# Swapping Side Chains on a Nanobody That Grips a Lysine-Studded Helix

The most distinctive feature of this site is a lysine in the middle of an otherwise greasy helix. The helix belongs to a hydrolase from Pedobacter, and the sequence shown may be only one domain of it. The binder is a nanobody, which meets the helix and the loops around it with its three variable loops (CDRs) and part of its framework. Nothing here was tested at the bench: the structures and every effect on binding are a model's predictions.

Target, the Pedobacter hydrolase: MKKSLLLFCFVVLFAASGKSQTIPVKYQELLKKMVANKTSDQLIGFAKTLIGIPYRYASSNPAIGFDCSGFVSYVFHNFGVNVPRSSTEFNQAGTPVKLENAKVGDVLIFTGTNPRKRVVGHVGIIADIEGDTIKFIHSTSGKAHGVTVTTLNPYYKSRLMRAVSIL

Starting nanobody: QVQLQESGGGLVQAGGSLRLSCAASGRTDIPGIMGWFRQAPGKEREFVAAILWVAGNTNYADSVKGRFTISRDNAKNTVYLQMNSLKPEDTAVYYCAALEVFPGLELKDYWGQGTQVTVSS

Backbone model:
Amino acid sequence: MKKSLLLFCFVVLFAASGKSQTIPVKYQELLKKMVANKTSDQLIGFAKTLIGIPYRYASSNPAIGFDCSGFVSYVFHNFGVNVPRSSTEFNQAGTPVKLENAKVGDVLIFTGTNPRKRVVGHVGIIADIEGDTIKFIHSTSGKAHGVTVTTLNPYYKSRLMRAVSIL
Amino acid sequence: QVQLQESGGGLVQAGGSLRLSCAASGRTDIPGIMGWFRQAPGKEREFVAAILWVAGNTNYADSVKGRFTISRDNAKNTVYLQMNSLKPEDTAVYYCAALEVFPGLELKDYWGQGTQVTVSS
Repeated sequence: MKKSLLLFCFVVLFAASGKSQTIPVKYQELLKKMVANKTSDQLIGFAKTLIGIPYRYASSNPAIGFDCSGFVSYVFHNFGVNVPRSSTEFNQAGTPVKLENAKVGDVLIFTGTNPRKRVVGHVGIIADIEGDTIKFIHSTSGKAHGVTVTTLNPYYKSRLMRAVSIL
Repeated sequence: QVQLQESGGGLVQAGGSLRLSCAASGRTDIPGIMGWFRQAPGKEREFVAAILWVAGNTNYADSVKGRFTISRDNAKNTVYLQMNSLKPEDTAVYYCAALEVFPGLELKDYWGQGTQVTVSS
């Protein structure tokens, strides 16, 4: 006498094929506009709260001070925008823009203190544009020795290499 | 690598409420945007809601405005979706998304595994 037969229940675990889903194209522009419209306004407001923090070589720590690109990267990273740490890397970041088309929140890239050496040495963020007058916020080792707002005057214009749009 | 874990899905009667959670863990990259998408069977994944992680500004799909609220807790790296006045057409798998923002507004997206929400009439 053969005794029957246990019914085996197969539990089939379907692991969903793990493929990366991308954001549908129609929503990408909505999300980009959301970032651009709100992040630029608030980013400059935040950057201005850091005025007076001293210059510190190779630092992005607000408790001890900022170098030029340490300040810029700290500001953008605080808004979840992944920008480079070094000033030289900013030369290839974002979208190049002509100064006449630049906007608040764009990054200005300068030479060092010798404008004849066309090597990146300084960076700042456009904080205000009134007519032809541009003001930028930066951490400078110069007179202010820290975070300050400076007019894009003939001296800084002579050092200007390019503007790039991050947002 | 960022990992996203959704929770709070389930079965609910029409007119009911659910709260979804999405905890982010892993690397320390700060997302620029967190959001919710949903996908019903046989349909394209659709936008539900998004929040700017730091600024806190929100955006909603028209179909959920006034009923759903996105919020976040920066200290817990968690985003929430409060879903009120649920309808059968809200039935879907809900996905949490995190978006890193790069210069030039380049977006890199990360997704959770999804949580099922079923709204019975």

Residues are numbered sequentially along each chain, not by an antibody scheme. The lysine is the target's Lys32, flanked by Leu31, Met34 and Val35, with Lys38 further along. In the starting model, the binder's Leu105 and Leu107 (CDR3) lay against Lys32, while Leu52 and Asn57 (CDR2) reached Lys38. Ile33 (CDR1) covered Leu31 and Val35, and Phe102 (CDR3) met Asn82 on a neighboring loop. Each candidate below carried one or two swaps and was compared with the baseline, the best design up to that point.

## The end of CDR3, beside Ile23

The first candidate combined p.Asn57Phe + p.Asp109Ala. It ranked about level with the baseline, which stayed unchanged. In CDR2, Asn57 had touched the target's Lys38, and Phe57 touched both Lys38 and Gln42. Near the end of CDR3, Asp109 had rested on the target's Ile23. Ala109 still did, and its backbone added a hydrogen bond to Ser20. These modest gains came with no clear predicted benefit.

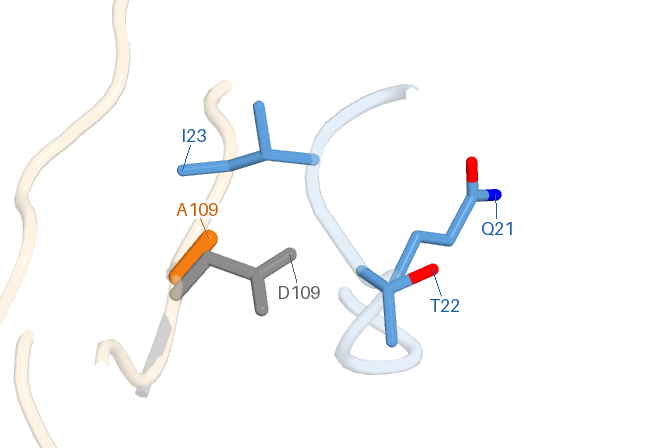
Swap p.Asp109Ala near target residues Gln21, Thr22 and Ile23, with the old side chain in gray, the new one in orange and the target in blue. Dashes in these pictures mark polar contacts in a single prediction; the text goes by what most predictions agree on, which may be fewer bonds.

The next candidate kept the same CDR3 swap but paired it with one in CDR1: p.Asp29Phe + p.Asp109Ala. It ranked better and became the new baseline, carrying Phe29 and Ala109. Neither Asp29 nor Phe29 made a steady contact with the target, and residue 109 stayed against Ile23. Elsewhere, the binder's Glu100 gained a hydrogen bond to Asn82. Removing a negative charge beside a greasy isoleucine may have helped, but the pair cannot be separated.

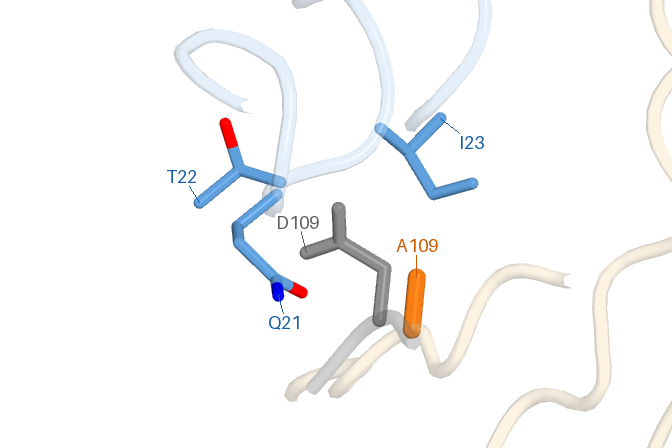
Swap p.Asp109Ala, here made alongside p.Asp29Phe, near target residues Gln21, Thr22 and Ile23.

## The center of CDR3, between Lys32 and Asn82

A candidate with p.Ile51Val + p.Leu105Phe followed, and it ranked worse. Residue 51, in CDR2, only grazed Met34 before and after. In CDR3, Leu105 had touched the target's Lys32, Val35 and Leu167; Phe105 kept all three and added Leu31. The binder's Glu44 also formed a salt bridge with Lys26, but Leu107 lost its contact with Lys32. The larger ring may have crowded its neighbor, though the two swaps were not tested apart.

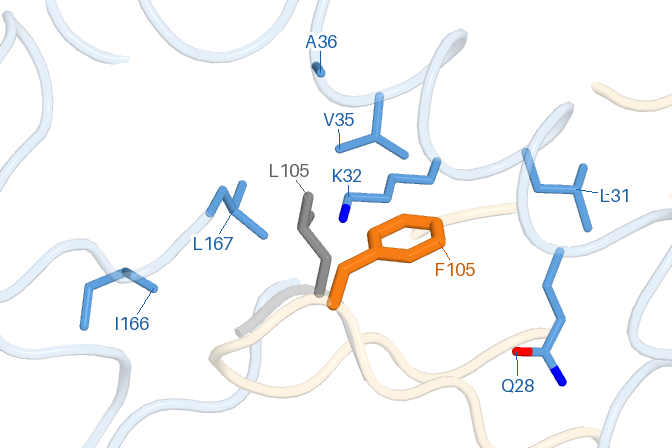
Swap p.Leu105Phe near target residues Gln28, Leu31, Lys32, Val35, Ala36, Ile166 and Leu167.

The next candidate joined p.Thr58Gly in CDR2 to p.Phe102Asn in CDR3. It ranked far worse. Thr58 had made only a faint contact with Met34, which glycine gave up. Phe102 had lain against the target's Asn82, and Asn102 replaced that contact with a hydrogen bond to the same residue. Three other contacts vanished: Ile33 with Leu31, Glu100 with Asn82, and Pro103 with Val83. One likely factor is the loss of the broad aromatic surface at 102, which a single hydrogen bond did not make up for.

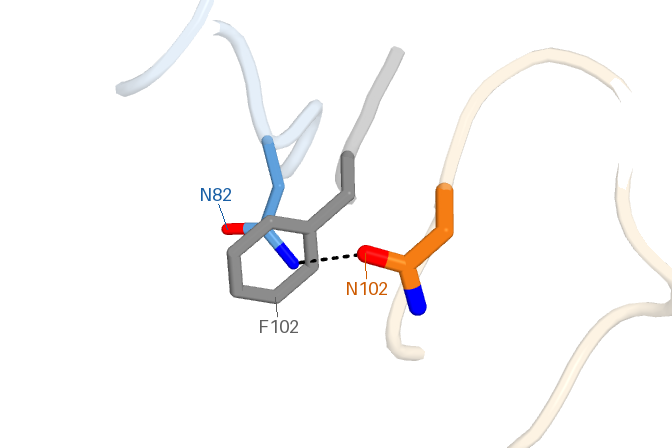
Swap p.Phe102Asn near target residue Asn82.

## From Met34 across to the Gly80 loop

A single swap came next, p.Asn59Trp in CDR2, and the candidate ranked worse. Asn59 had touched the target's Leu30 and Met34; Trp59 kept only Met34. Tryptophan is much larger than asparagine, so it probably fitted poorly in the space available.

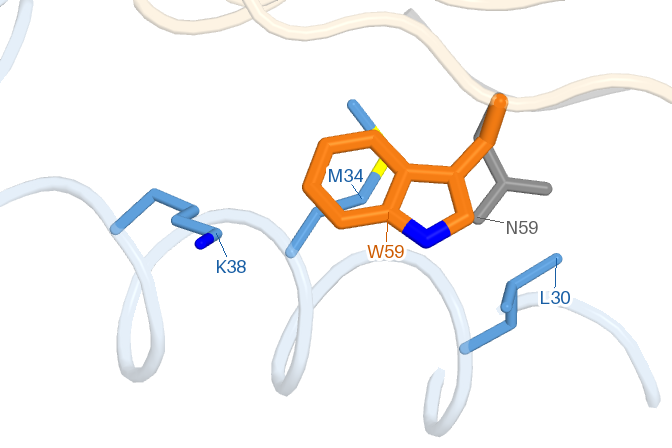
Swap p.Asn59Trp near target residues Leu30, Met34 and Lys38.

Then p.Gly32Leu + p.Leu105Thr was tried, and it ranked far worse. In CDR1, Gly32 had only brushed Phe79 and Gly80, while Leu32 made firmer contact with Val35 and Gly80. In CDR3, Thr105 lost Val35 and Leu167 and kept just a faint touch on Lys32. Ile30 also left Gly80, and Gly104 lost its backbone pairing with Ile166. New contacts, including backbone hydrogen bonds from Phe47 to Tyr27 and from Val101 to Asn82, did not compensate. Threonine is smaller and more polar than leucine, which may explain part of the drop.

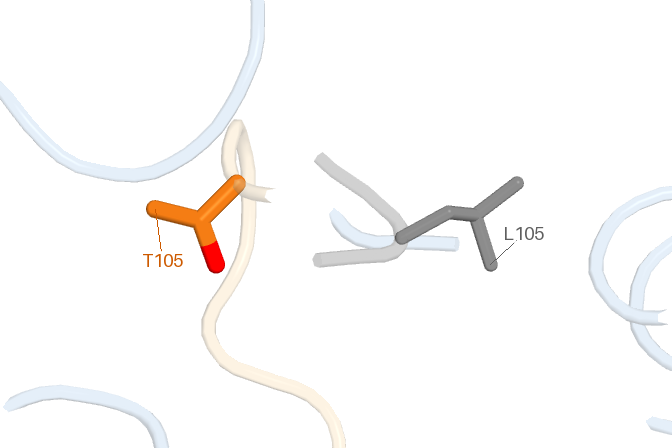
Swap p.Leu105Thr, with the old binder laid onto the new pose and no target residue close enough to be drawn.

Two polar swaps followed, p.Ile30Ser + p.Ala109Asn, and the candidate ranked about the same as the baseline, which was kept. Ile30, in CDR1, had rested on Gly80. Ser30 instead used its side chain to hydrogen-bond the backbone of the target's His77 and Asn78. Asn109 stayed on Ile23 and bonded the backbone of Gln21 through its side chain. Glu100, however, lost both its contact and its hydrogen bond with Asn82. The polar gains may simply have offset the losses.

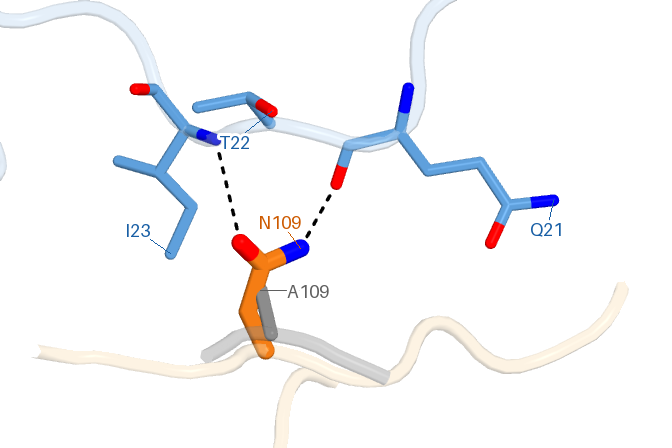
Swap p.Ala109Asn near target residues Gln21, Thr22 and Ile23.

The candidate after that carried p.Leu52Phe + p.Phe102Ile. It ranked far worse. Leu52, in CDR2, had spanned the target's Met34, Val35 and Lys38, and Phe102 had covered Asn82. The model could not place either new side chain reliably, so the contacts offer no explanation.

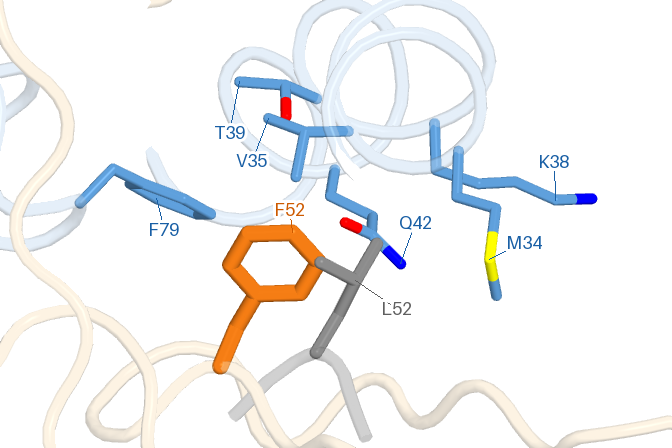
Swap p.Leu52Phe near target residues Met34, Val35, Lys38, Thr39, Gln42 and Phe79.

## Around the helix, from Lys38 back to Lys32

In CDR2, p.Val54Gly + p.Asn57Phe ranked better. The baseline now carried Phe29, Gly54, Phe57 and Ala109. Val54 had touched the target's Phe79, whereas Gly54 only skimmed Asn78. Phe57 extended the old Lys38 contact to Gln42. Elsewhere, Ile30 reached His77, Glu44 formed a salt bridge with Lys26, and Val101 gained a backbone hydrogen bond to Asn82, while Glu100 let go of Asn82. Phenylalanine's larger surface may have helped at 57, but the same swap brought no clear gain in the first candidate, so the credit stays with the pair.

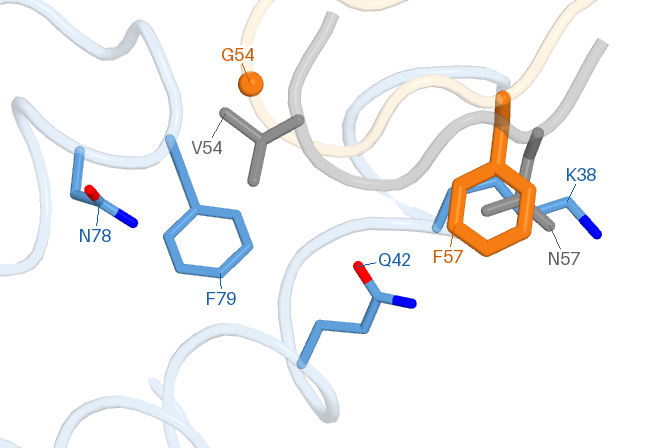
Swaps p.Asn57Phe and p.Val54Gly near target residues Lys38, Gln42, Asn78 and Phe79.

Two acids were then set toward the lysine, p.Leu105Glu + p.Leu107Asp, and this candidate ranked far worse. Asp107 did form a salt bridge with the target's Lys32. Glu105, though, lost every steady contact Leu105 had made with Lys32, Val35 and Leu167. The whole binder shifted, and Ile30, Phe37 and Phe47 lost contacts with Gly80, Ile23 and Tyr27. A charge at 105 probably suited the greasy Val35 and Leu167 badly, and the attraction to Lys32 was not enough to compensate.

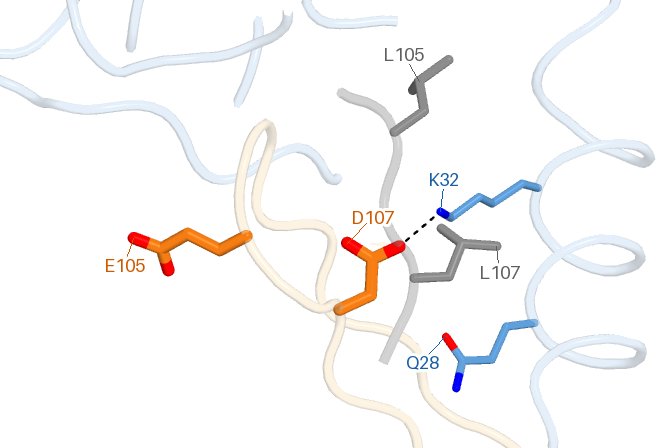
Swaps p.Leu105Glu and p.Leu107Asp near target residues Gln28 and Lys32, with the old binder laid onto the new pose.

The following candidate paired p.Pro103Met + p.Ala109Val, both in CDR3, and ranked worse. Pro103 had touched the target's Val83, Ala93 and Ile166. Met103 kept these, reached Pro84 and Phe90 too, and paired its backbone with Asn82. Val109 stayed on Ile23 but lost the backbone pairing with Gln21 that Ala109 had in this baseline. Ile30 also lost His77, and Glu44 lost its salt bridge with Lys26. With gains and losses on both sides, the contacts do not settle the cause.

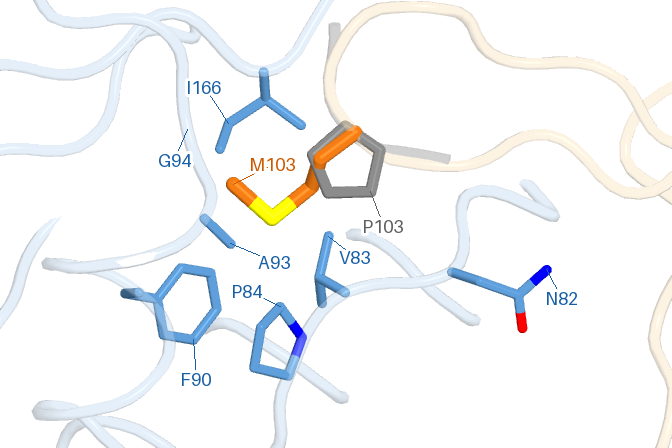
Swap p.Pro103Met near target residues Asn82, Val83, Pro84, Phe90, Ala93, Gly94 and Ile166.

Next came p.Ile33Arg + p.Phe102Leu, which ranked far worse. Ile33, in CDR1, had sat against Leu31 and Val35. Arg33 touched Met34 and Val35 instead, and its side chain hydrogen-bonded the backbone of Met34. Leu102 made no steady contact with the target, and the binder adopted a different pose. Placing a positive charge against a greasy stretch of helix is a likely part of the problem, along with the lost aromatic ring.

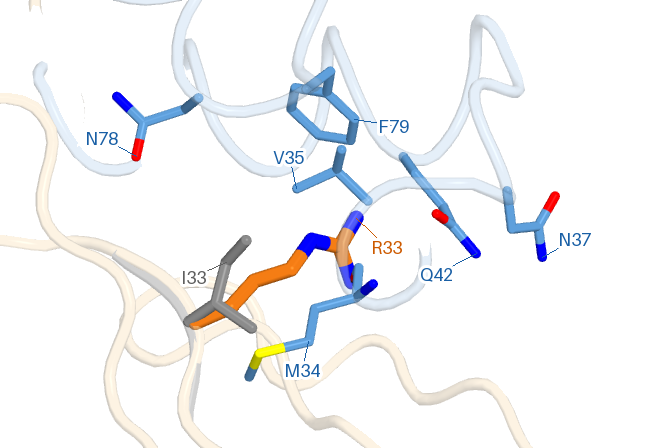
Swap p.Ile33Arg near target residues Met34, Val35, Asn37, Gln42, Asn78 and Phe79, with the old binder laid onto the new pose.

## The CDR2 turn by Phe79, and its surroundings

A very small swap, p.Ala55Gly, was made alone. The candidate ranked better, and Gly55 joined the baseline. Ala55 had touched the target's Phe79; Gly55 made no steady contact, and Ala109 lost its backbone pairing with Gln21. Only losses are visible, so the contacts do not explain the improvement.

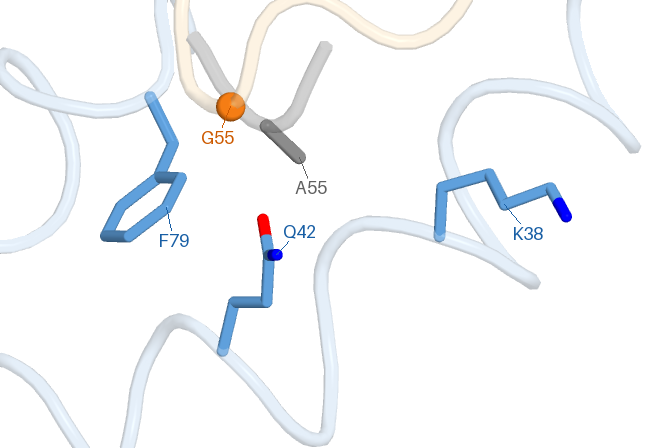
Swap p.Ala55Gly near target residues Lys38, Gln42 and Phe79.

The same position was then filled with a long, charged side chain, p.Gly55Arg. This ranked worse. Arg55 hydrogen-bonded the target's Asn78 and lay on Phe79, where Gly55 had touched nothing steadily. More contact did not mean better predicted binding here; the turn may have little room for bulk.

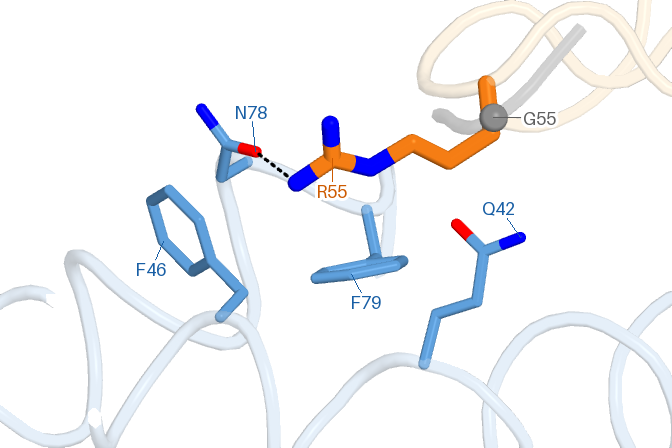
Swap p.Gly55Arg near target residues Gln42, Phe46, Asn78 and Phe79.

Another candidate carried p.Phe57Gln in CDR2 and p.Tyr110Ser near the end of CDR3, and it ranked worse. Gln57 stayed on the target's Lys38 but lost Gln42. Tyr110 had made no steady contact, and Ser110 only grazed Lys19. The smaller, polar side chain at 57 may have covered the helix less well, though Ser110 could have contributed.

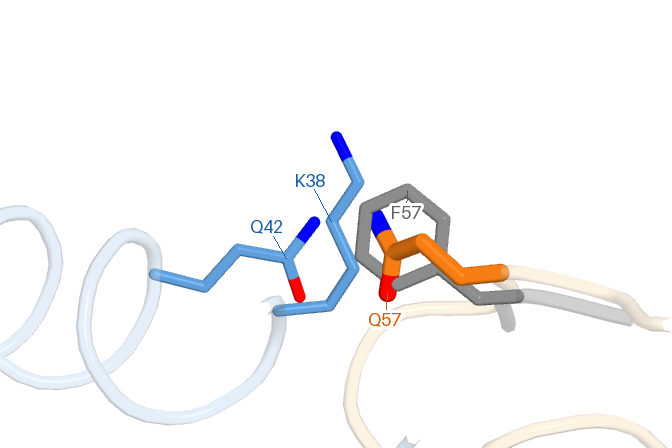
Swap p.Phe57Gln near target residues Lys38 and Gln42.

An acid was then tested by itself at 107, p.Leu107Glu. The candidate ranked far worse. Leu107 had rested on the target's Lys32, and the model could not place Glu107 with any confidence. Opposite charges should attract, yet burying an acid can cost it favorable contact with water, which may be what happened.

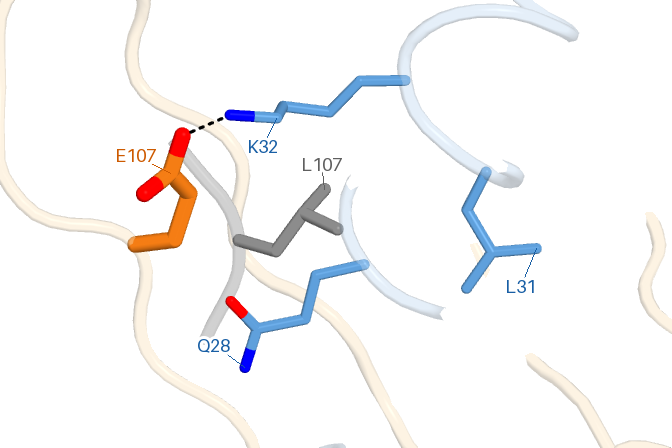
Swap p.Leu107Glu near target residues Gln28, Leu31 and Lys32.

Finally, p.Thr58Trp in CDR2 ranked far worse. Trp58 made the same faint contact with the target's Met34 as Thr58 had, while neighboring Phe57 lost Gln42. That is a small change for so large a drop; tryptophan's bulk may have been hard to accommodate.

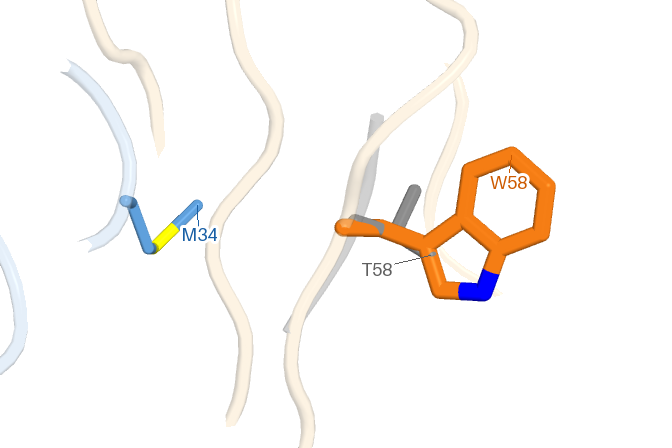
Swap p.Thr58Trp near target residue Met34.

The best design overall was therefore the p.Ala55Gly candidate, which ranked far better than the starting nanobody. It carried p.Asp29Phe + p.Val54Gly + p.Ala55Gly + p.Asn57Phe + p.Asp109Ala.

Final nanobody: QVQLQESGGGLVQAGGSLRLSCAASGRTFIPGIMGWFRQAPGKEREFVAAILWGGGFTNYADSVKGRFTISRDNAKNTVYLQMNSLKPEDTAVYYCAALEVFPGLELKAYWGQGTQVTVSS

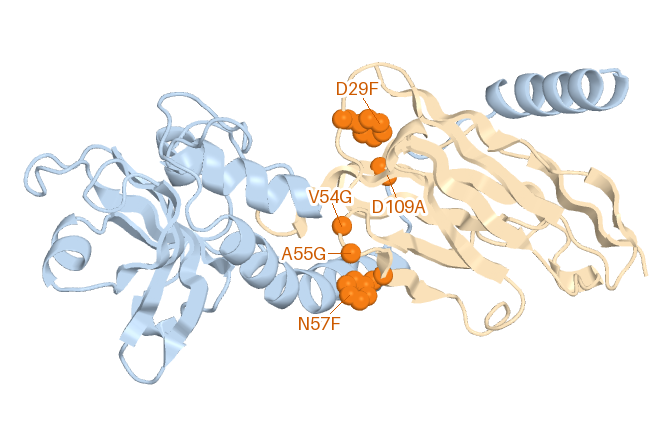
The whole final complex, with the target in pale blue, the binder in pale orange and the side chains that differ from the start as orange spheres.

## What this target wants from a binder

The predictions favor a greasy core against the helix. Leucine at binder position 105 suits Lys32, Val35 and Leu167: phenylalanine, threonine and glutamate all appeared in candidates that ranked worse, though each had a partner swap. Leucine at 107 has firmer support, because glutamate alone ranked far worse. Lys32 looks like an invitation to add an acid, but even a modelled salt bridge did not rescue the pair that made one.

Phenylalanine is favored at 102, against Asn82. Asparagine, isoleucine and leucine there all came in candidates that ranked far worse, again with partners. Isoleucine at 33, leucine at 52 and proline at 103 also look worth keeping, on the weaker evidence of one paired test each.

In CDR2, the predictions favor glycine at 55, where alanine and arginine both ranked worse in direct comparisons. Glycine at 54 and phenylalanine at 57, beside Lys38 and Gln42, are supported only as a pair. Asparagine at 59 and threonine at 58 are better left alone, since tryptophan hurt the ranking at each.

At 109, beside Ile23, small uncharged alanine is a reasonable choice; asparagine appeared without apparent harm, while valine came in a pair that ranked worse. Phenylalanine at 29 arrived with a gain but touched nothing steadily, so its role remains open.

The main things to avoid are charges among the greasy contacts, bulk in the CDR2 turn, and the assumption that an added contact is an improvement.